# A nanobody interface on a HigA-family antidote protein

A glutamate stands at the start of a short helix in the target, a bacterial addiction module antidote protein of the HigA family. It places a negative charge between a proline-rich N-terminal loop and a largely hydrophobic surface, and this junction was the site addressed by a nanobody (VHH). All structures and binding outcomes described here came from computational prediction, and none was measured.

Target sequence: MKMYNPPHPGEIIKGLWLDPMDITVTEAADAMGISRKTLSKIINGKGRVTPQIAVRLSITLGSSPESWLGHQAAWDLWQLEHNRPRINATPLAVSY

Starting nanobody: EVQLVESGGGLVQAGGSLRLSCVASGIDVSLYMMAWYRQPPGNERDWVATIFDDITQYADSVKGRFTVSRDNAKNTLYLQMNSLEPEDTATYYCWDNRLKIWGQGTLVTVSS

The predicted pose of the binder on its target:
């Protein structure tokens, strides 16, 4: 069975745009109109792609805001399922 | 144990075409950022193309001539190379960006 571990959006930014095109975090942050610190956190998997960040990414790099948010959601769900041994929630299946 | 195995290289005349294959095992190529790099004789490895999800990116030197794609059923990454020039002569490598692993390479020689 193959293991699925989706990349954090920051890994996608770095692997598809920054590294192959020799673009610095500073240049990308400037183009996005955000601080280098904010983008660096996202690149290092410490920050999140919010809806506004997703729009800025779609303008500066490409793809769509929905695609960027989808990658963030996939990563979040993977972390929750694989880094939390138990979730205390039950189906709402009691008598109506 | 992840392995990447390139094939499809060979000798081709300028203006010709080749399709390279990279067969992966131990990973699903549809789920990871995969790339092609090339190393011309006596030079460093240069980025050629990257694919992830439905996004492809190309080096300027190959745009319009090369196409990266994948076949998920065969777990295989492809590089279609058209309008080949002698400057495209290199060993071509498949690369997994997540695991930082290379294939063994396949040699492409473009004669004038």

Residues were numbered sequentially along each chain, without an antibody numbering scheme. In the starting model, CDR3 residue R98 formed a salt bridge with that glutamate, target E11, and hydrogen-bonded to the backbone of target N5 and P6. In CDR1, L31 rested on target Y4, and M33 lay across target E11, I12, G15 and L16. CDR2 residue F52 sat against target P7, I12, L16 and H71, while framework W47 covered target P20 and M21. Each mutant was built on the best design so far and compared with it.

## The hydrophobic patch and the N-terminal loop

The predicted affinity of F52→Y/R98→K was compromised. No reliable pose emerged, so the new contacts were unknown. Tyrosine added a hydroxyl to the ring facing target I12 and H71, while lysine kept the charge opposite target E11 but lacked arginine's broad, hydrogen-bonding guanidinium group. Either change could have been responsible.

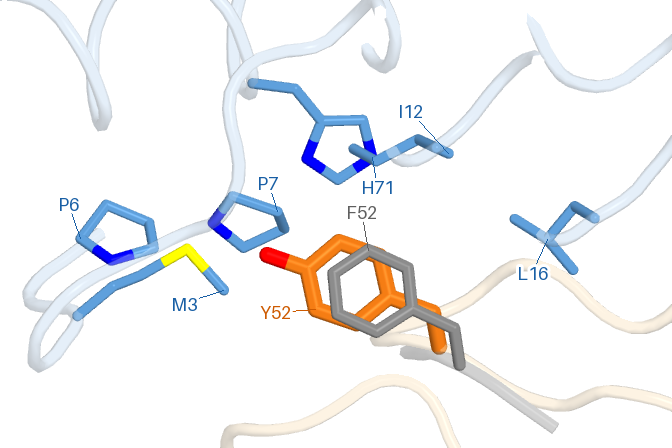
Binder F52→Y beside target P7, I12, L16 and H71, with the old side chain in gray, the new one in orange and target residues in blue. Here and below, any dashes link polar atoms that lie close in one sampled model; a bond that most other predictions lack is treated as absent in the text.

The computed effect of L31→P/Y32→F/F52→M/I55→L on affinity was severely detrimental, and the binder could not be placed with confidence. Proline may have distorted CDR1 beside target Y4, and methionine replaced a flat ring on the hydrophobic patch with a flexible chain. The milder changes affected binder Y32, which had only grazed target N5, and I55, which had lain on target L16 and W17.

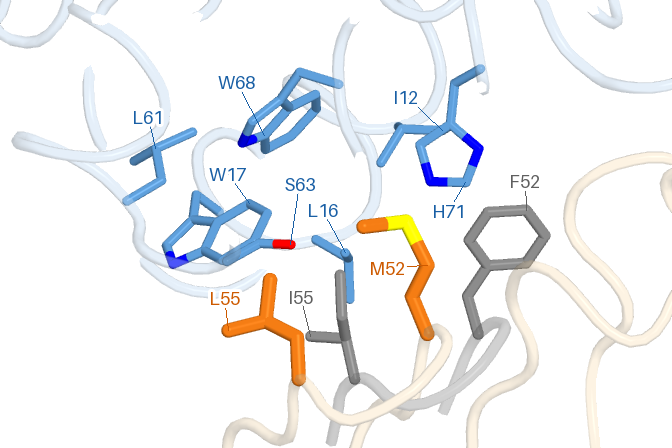
Binder F52→M and I55→L near target I12, L16, W17 and H71.

The binder with L31→W/M33→I was predicted to be a stronger hit than the starting design. W31 kept the contact with target Y4 and also reached M3, plausibly because indole offers more surface than leucine. I33 met the same target residues as methionine with a stiffer side chain, and binder Q57 gained contact with target L16. Both mutations were carried forward, their separate contributions unresolved.

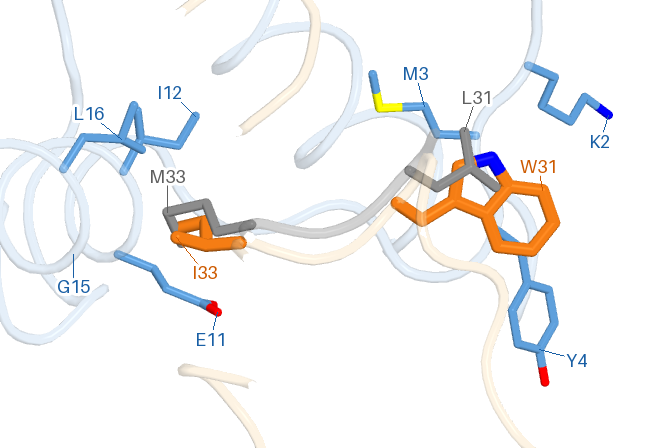
Binder L31→W and M33→I with target M3, Y4, E11, I12, G15 and L16.

Against this new best design, W31→M/F52→L/D53→Q/Q57→L was predicted to be far weaker and gave no dependable complex. It removed the aromatic rings facing target M3 and Y4 and the patch around I12, suggesting that hydrophobicity alone was insufficient. However, binder D53, near target H71, and Q57, on target L16 and M21, had changed too.

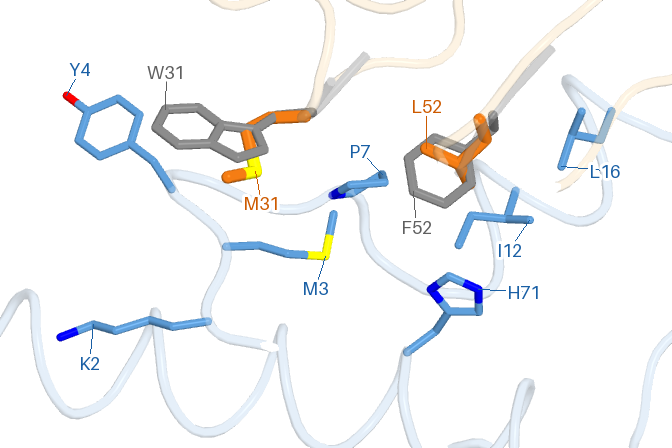
Binder W31→M and F52→L near target M3, Y4, P7, I12, L16 and H71.

## The helical face and its flanks

I55→L/N97→W left predicted affinity essentially unaltered. L55 lay on target L16 and W17, as isoleucine had. In CDR3, asparagine had only brushed target E11 and G15, whereas W97 packed against both and against K14. Meanwhile, binder I33 lost target I12, and R98 lost its hydrogen bond to target P6 and its packing on E11. These losses may have offset the gain, and the pair was set aside.

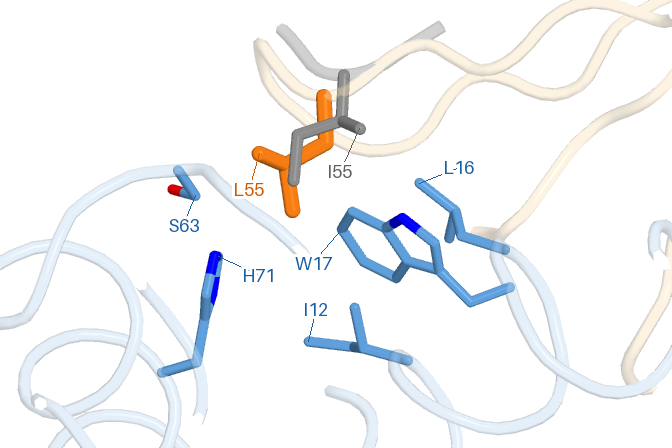
Binder I55→L beside target L16 and W17.

I33→V/T50→L/I55→R/R98→M had a strongly detrimental effect on modelled affinity, leaving the pose uncertain. Methionine could not form the salt bridge to target E11, and R55 brought charge to hydrophobic target L16 and W17. The mutant also shortened binder residue 33 and enlarged residue 50, both near target G15, so no single cause could be assigned.

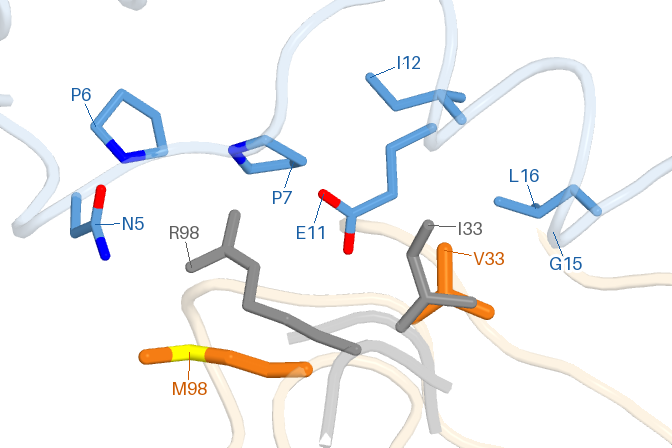
Binder R98→M and I33→V, laid onto the earlier design's pose, near target N5, P6, E11, I12 and G15.

S30→E/F52→Y/I55→L/N97→W gave a stronger predicted hit than the best design so far, and all four mutations were retained. W97 again covered target E11, K14 and G15, and now also hydrogen-bonded to D19. Y52 kept target P7, I12 and H71, and L55 kept W17, though both lost L16. Binder R98 again gave up its bond to target P6 and its packing on E11, while position 30 made no steady contact before or after.

Because I55→L/N97→W alone had been neutral, the gain presumably required S30→E, F52→Y or both. The acceptance of tyrosine here also cast suspicion on the lysine in F52→Y/R98→K, although the backgrounds differed.

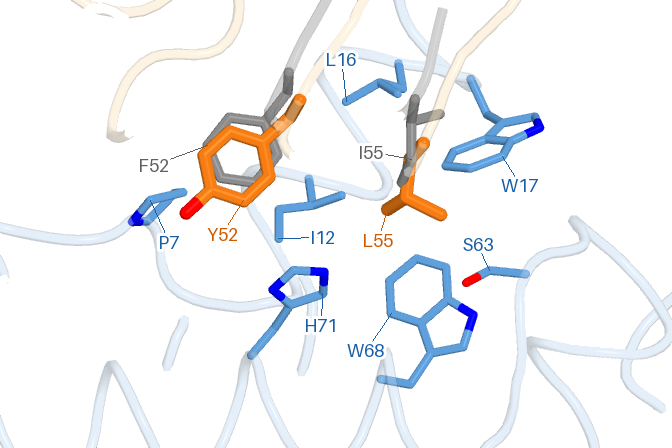
Binder F52→Y and I55→L with target P7, I12, L16, W17 and H71.

Y52→S/R98→L was computed to be much weaker than the updated design, with no credible binding arrangement. Serine was probably too small to cover target P7, I12 and H71, and leucine's side chain could neither pair with target E11 nor hydrogen-bond to the N5 backbone.

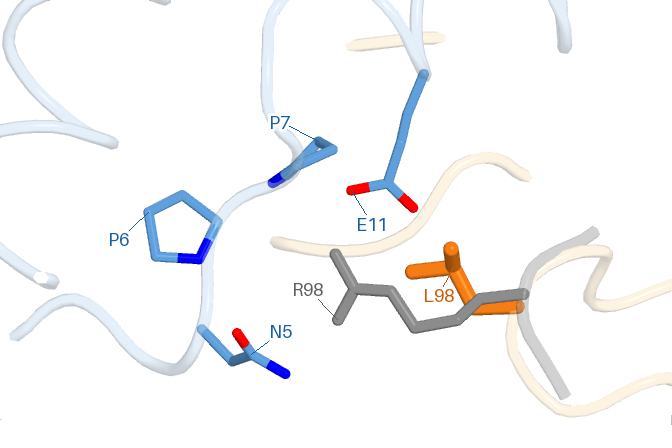
Binder R98→L, laid onto the earlier design's pose, beside target N5, P6, P7 and E11.

## CDR2 and the surface around target L16

With T50→Q/D54→N, predicted affinity was badly compromised and the binder's position was unresolved. T50 had packed on target L16, where a longer polar side chain may have been hard to accommodate. D54 had only skimmed target S67 and H71, although the loss of its charge could also have mattered.

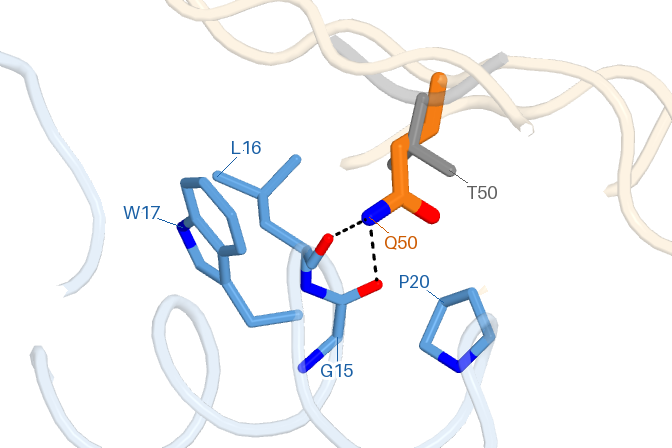
Binder T50→Q near target G15, L16, W17 and P20.

No appreciable effect on affinity was expected from D54→V/L55→V. V54 made no steady target contact, while V55 touched both target L16 and W17. Binder R98 regained packing on target E11, but I33 lost target L16 and W47 lost target M21. The mutant was not kept, but it suggested that aspartate was dispensable at 54, making glutamine the likelier liability in the preceding mutant.

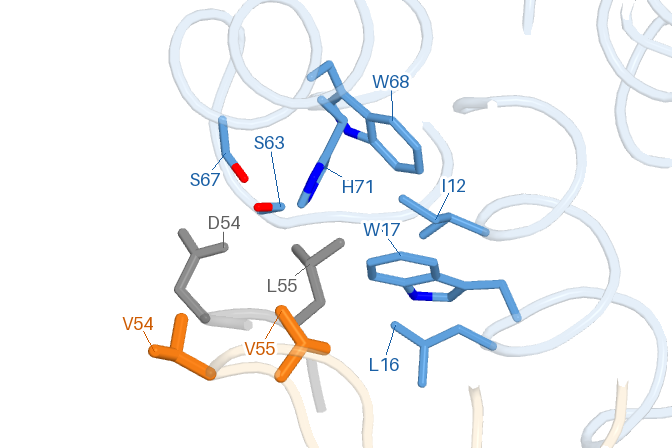
Binder D54→V and L55→V near target L16, W17, S67 and H71.

The binder carrying T50→G/Y52→D was a far weaker hit by prediction, and no trustworthy pose was found. Glycine removed the side chain resting on target L16. Aspartate replaced the ring on target P7, I12 and H71 with a short charged group, which would be costly to bury there.

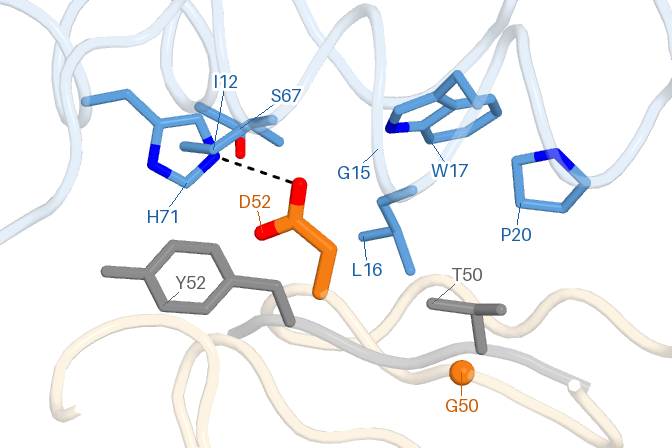
Binder T50→G and Y52→D near target I12, G15, L16 and H71.

## CDR1 and CDR3 around target E11

Relative to the best design so far, Y32→I/I33→L was predicted to be far weaker. I32 lost tyrosine's slight contact with target Y4, and L33 only grazed target E11, I12, G15 and L16, where isoleucine had packed. Binder W97 lost its hydrogen bond to target D19, although L55 gained target L16 and R98 gained target P7. Leucine and isoleucine are isomers, so any penalty at 33 probably reflected shape.

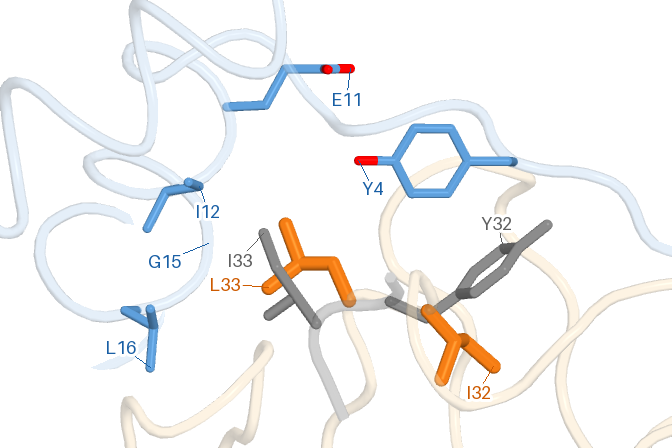
Binder Y32→I and I33→L with target Y4, E11, I12, G15 and L16.

I33→V/R98→Q sharply compromised computed affinity. The shorter V33 held target I12 and G15 but lost E11 and L16. Q98 packed on target E11 without arginine's salt bridge or its bond to the N5 backbone. Binder L55 picked up target L16, but W97 again lost its bond to target D19. A neutral polar group seemed a poor substitute at 98, though valine may have shared the cost.

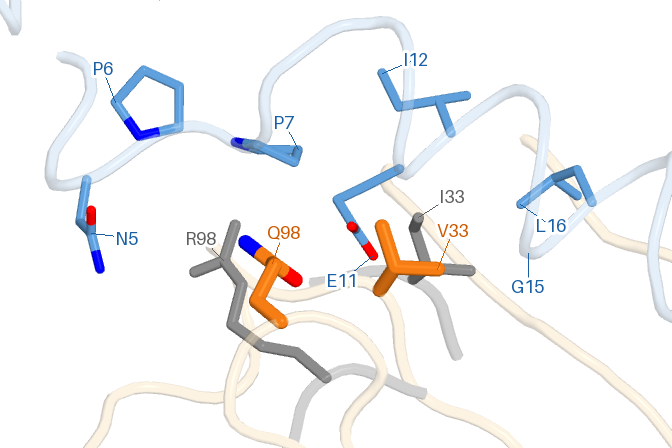
Binder I33→V and R98→Q with target N5, E11, I12, G15 and L16.

The predicted effect of I33→V/I51→R was also highly detrimental. V33 now contacted target P7, E11 and I12, abandoning G15 and L16, while binder T50 packed on target G15 and hydrogen-bonded to its backbone. Binder W97 lost target E11 and exchanged its hydrogen bond to D19 for simple packing. Position 51 had no steady target contact with either residue, so any harm from arginine was probably indirect, perhaps through the nanobody's fold.

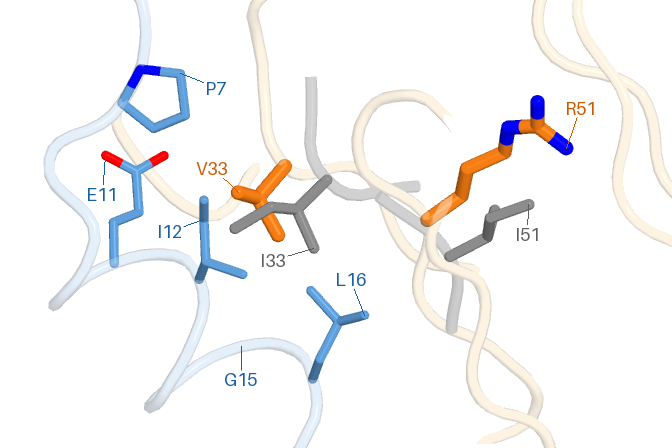
Binder I33→V and I51→R, with target P7, E11, I12, G15 and L16 shown.

Y32→L/R98→S produced a much weaker predicted hit. Neither new side chain maintained contact with the target, although binder I33 gained target P7. Losing arginine's links to target E11 and N5 was the more obvious explanation. Still, every mutant replacing binder Y32 had fared poorly, leaving open a role in supporting CDR1.

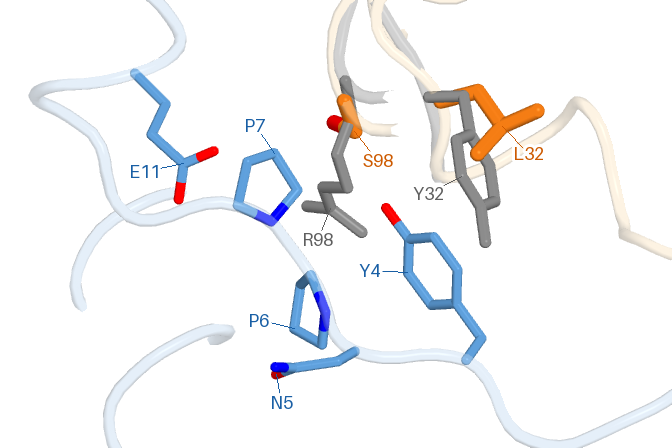
Binder Y32→L and R98→S near target Y4, N5, P6 and E11.

W31→Y/I33→K/W97→I/R98→L was modelled as far weaker than the best design so far and could not be positioned reliably. It shrank the ring on target M3, Y4 and P6, introduced charge beside target I12 and L16, and removed the CDR3 groups that bonded to target N5, E11 and D19. Any of these could have contributed.

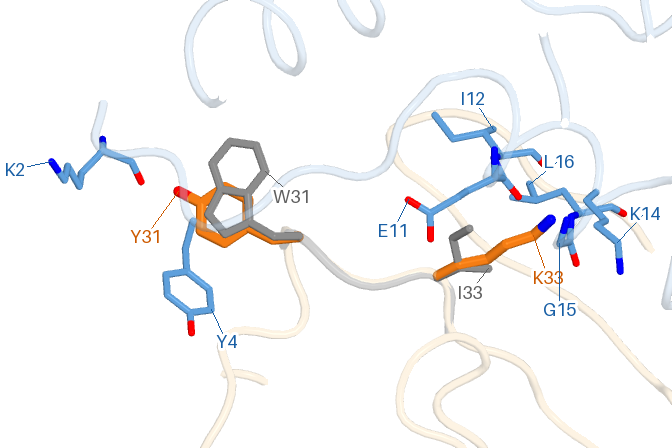
Binder W31→Y and I33→K, laid onto the earlier design's pose, near target Y4, E11, I12, G15 and L16.

For W97→L/R98→Y, predicted affinity was greatly compromised, and the model did not settle on a convincing interface. Leucine lacked the indole that had spanned target E11, K14 and G15 and bonded to D19. Tyrosine supplied bulk at 98 but no positive charge to complement target E11.

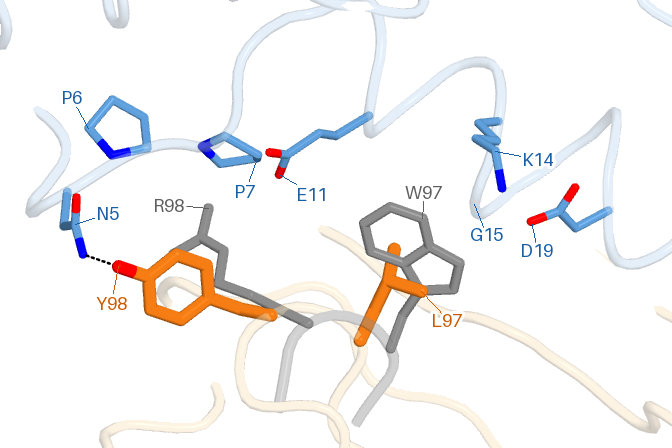
Binder W97→L and R98→Y near target N5, E11, K14, G15 and D19.

## The edges of the interface

W31→D/D54→Y/L55→V/R98→Y was expected to be very detrimental to affinity, and its pose remained doubtful. Valine on target W17 had been tolerated earlier. Suspicion therefore fell on the loss of tryptophan from the target's N-terminal loop, the loss of arginine opposite target E11, or the added bulk near target S67 and H71.

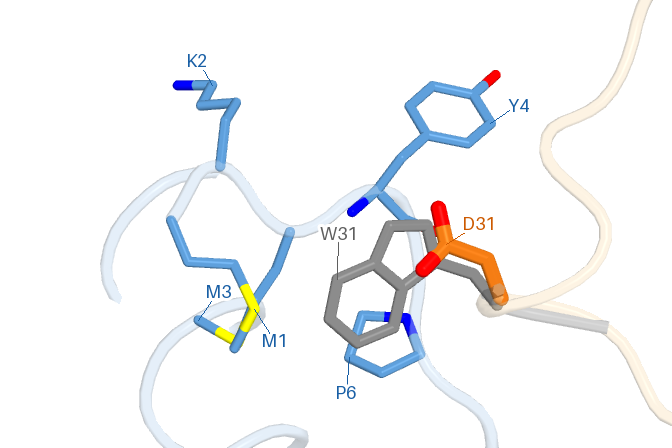
Binder W31→D, laid onto the earlier design's pose, beside target M3, Y4 and P6.

The binder with V29→I/D54→E was predicted to be a stronger hit than the best design so far, and both mutations were kept. Aspartate had only skimmed target S67 and H71, whereas glutamate, longer by a methylene, hydrogen-bonded to S67. This extra reach offered a plausible explanation. Position 29 made no steady target contact with either side chain, but an indirect effect on CDR1 could not be excluded.

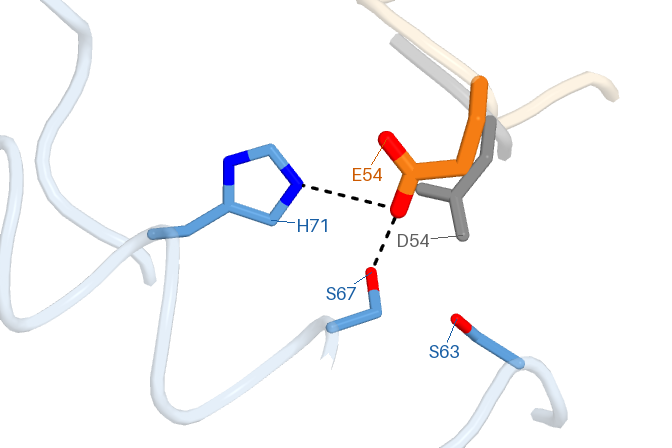
Binder D54→E with target S63, S67 and H71.

## What the target asked of a binder

The best design overall combined V29→I/S30→E/L31→W/M33→I/F52→Y/D54→E/I55→L/N97→W. It had a confidently modelled interface and was predicted to bind far better than the starting nanobody.

Final nanobody: EVQLVESGGGLVQAGGSLRLSCVASGIDIEWYIMAWYRQPPGNERDWVATIYDELTQYADSVKGRFTVSRDNAKNTLYLQMNSLEPEDTATYYCWDWRLKIWGQGTLVTVSS

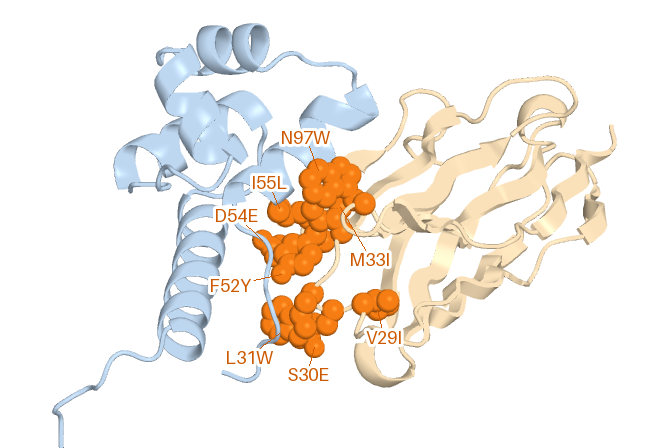
The whole final complex, with the target in pale blue, the binder in pale orange and side chains that differ from the start as orange spheres.

The predictions favored arginine at binder position 98, pairing with target E11 and bonding to the N5 backbone. Every mutant that replaced it fared worse, even with lysine, although each carried other mutations. They also favored tryptophan at 31 over target M3, Y4 and P6, isoleucine at 33 against the helix around target G15, and tyrosine or phenylalanine at 52 on target P7, I12 and H71. Binder T50 on target L16, W47 on target P20 and M21, and Q57 on target L16, W17 and M21 completed this surface.

At the margins, the preferred combination placed tryptophan at binder position 97, within reach of target D19, and glutamate at 54, within reach of target S67. Position 55 accepted isoleucine, leucine or valine. With the caution that mutations were always tested in groups, the predictions argued against removing the rings at 31, 32 or 52, substituting valine or leucine for I33, replacing T50 with either glycine or a larger residue, and introducing charge against the target's hydrophobic patch.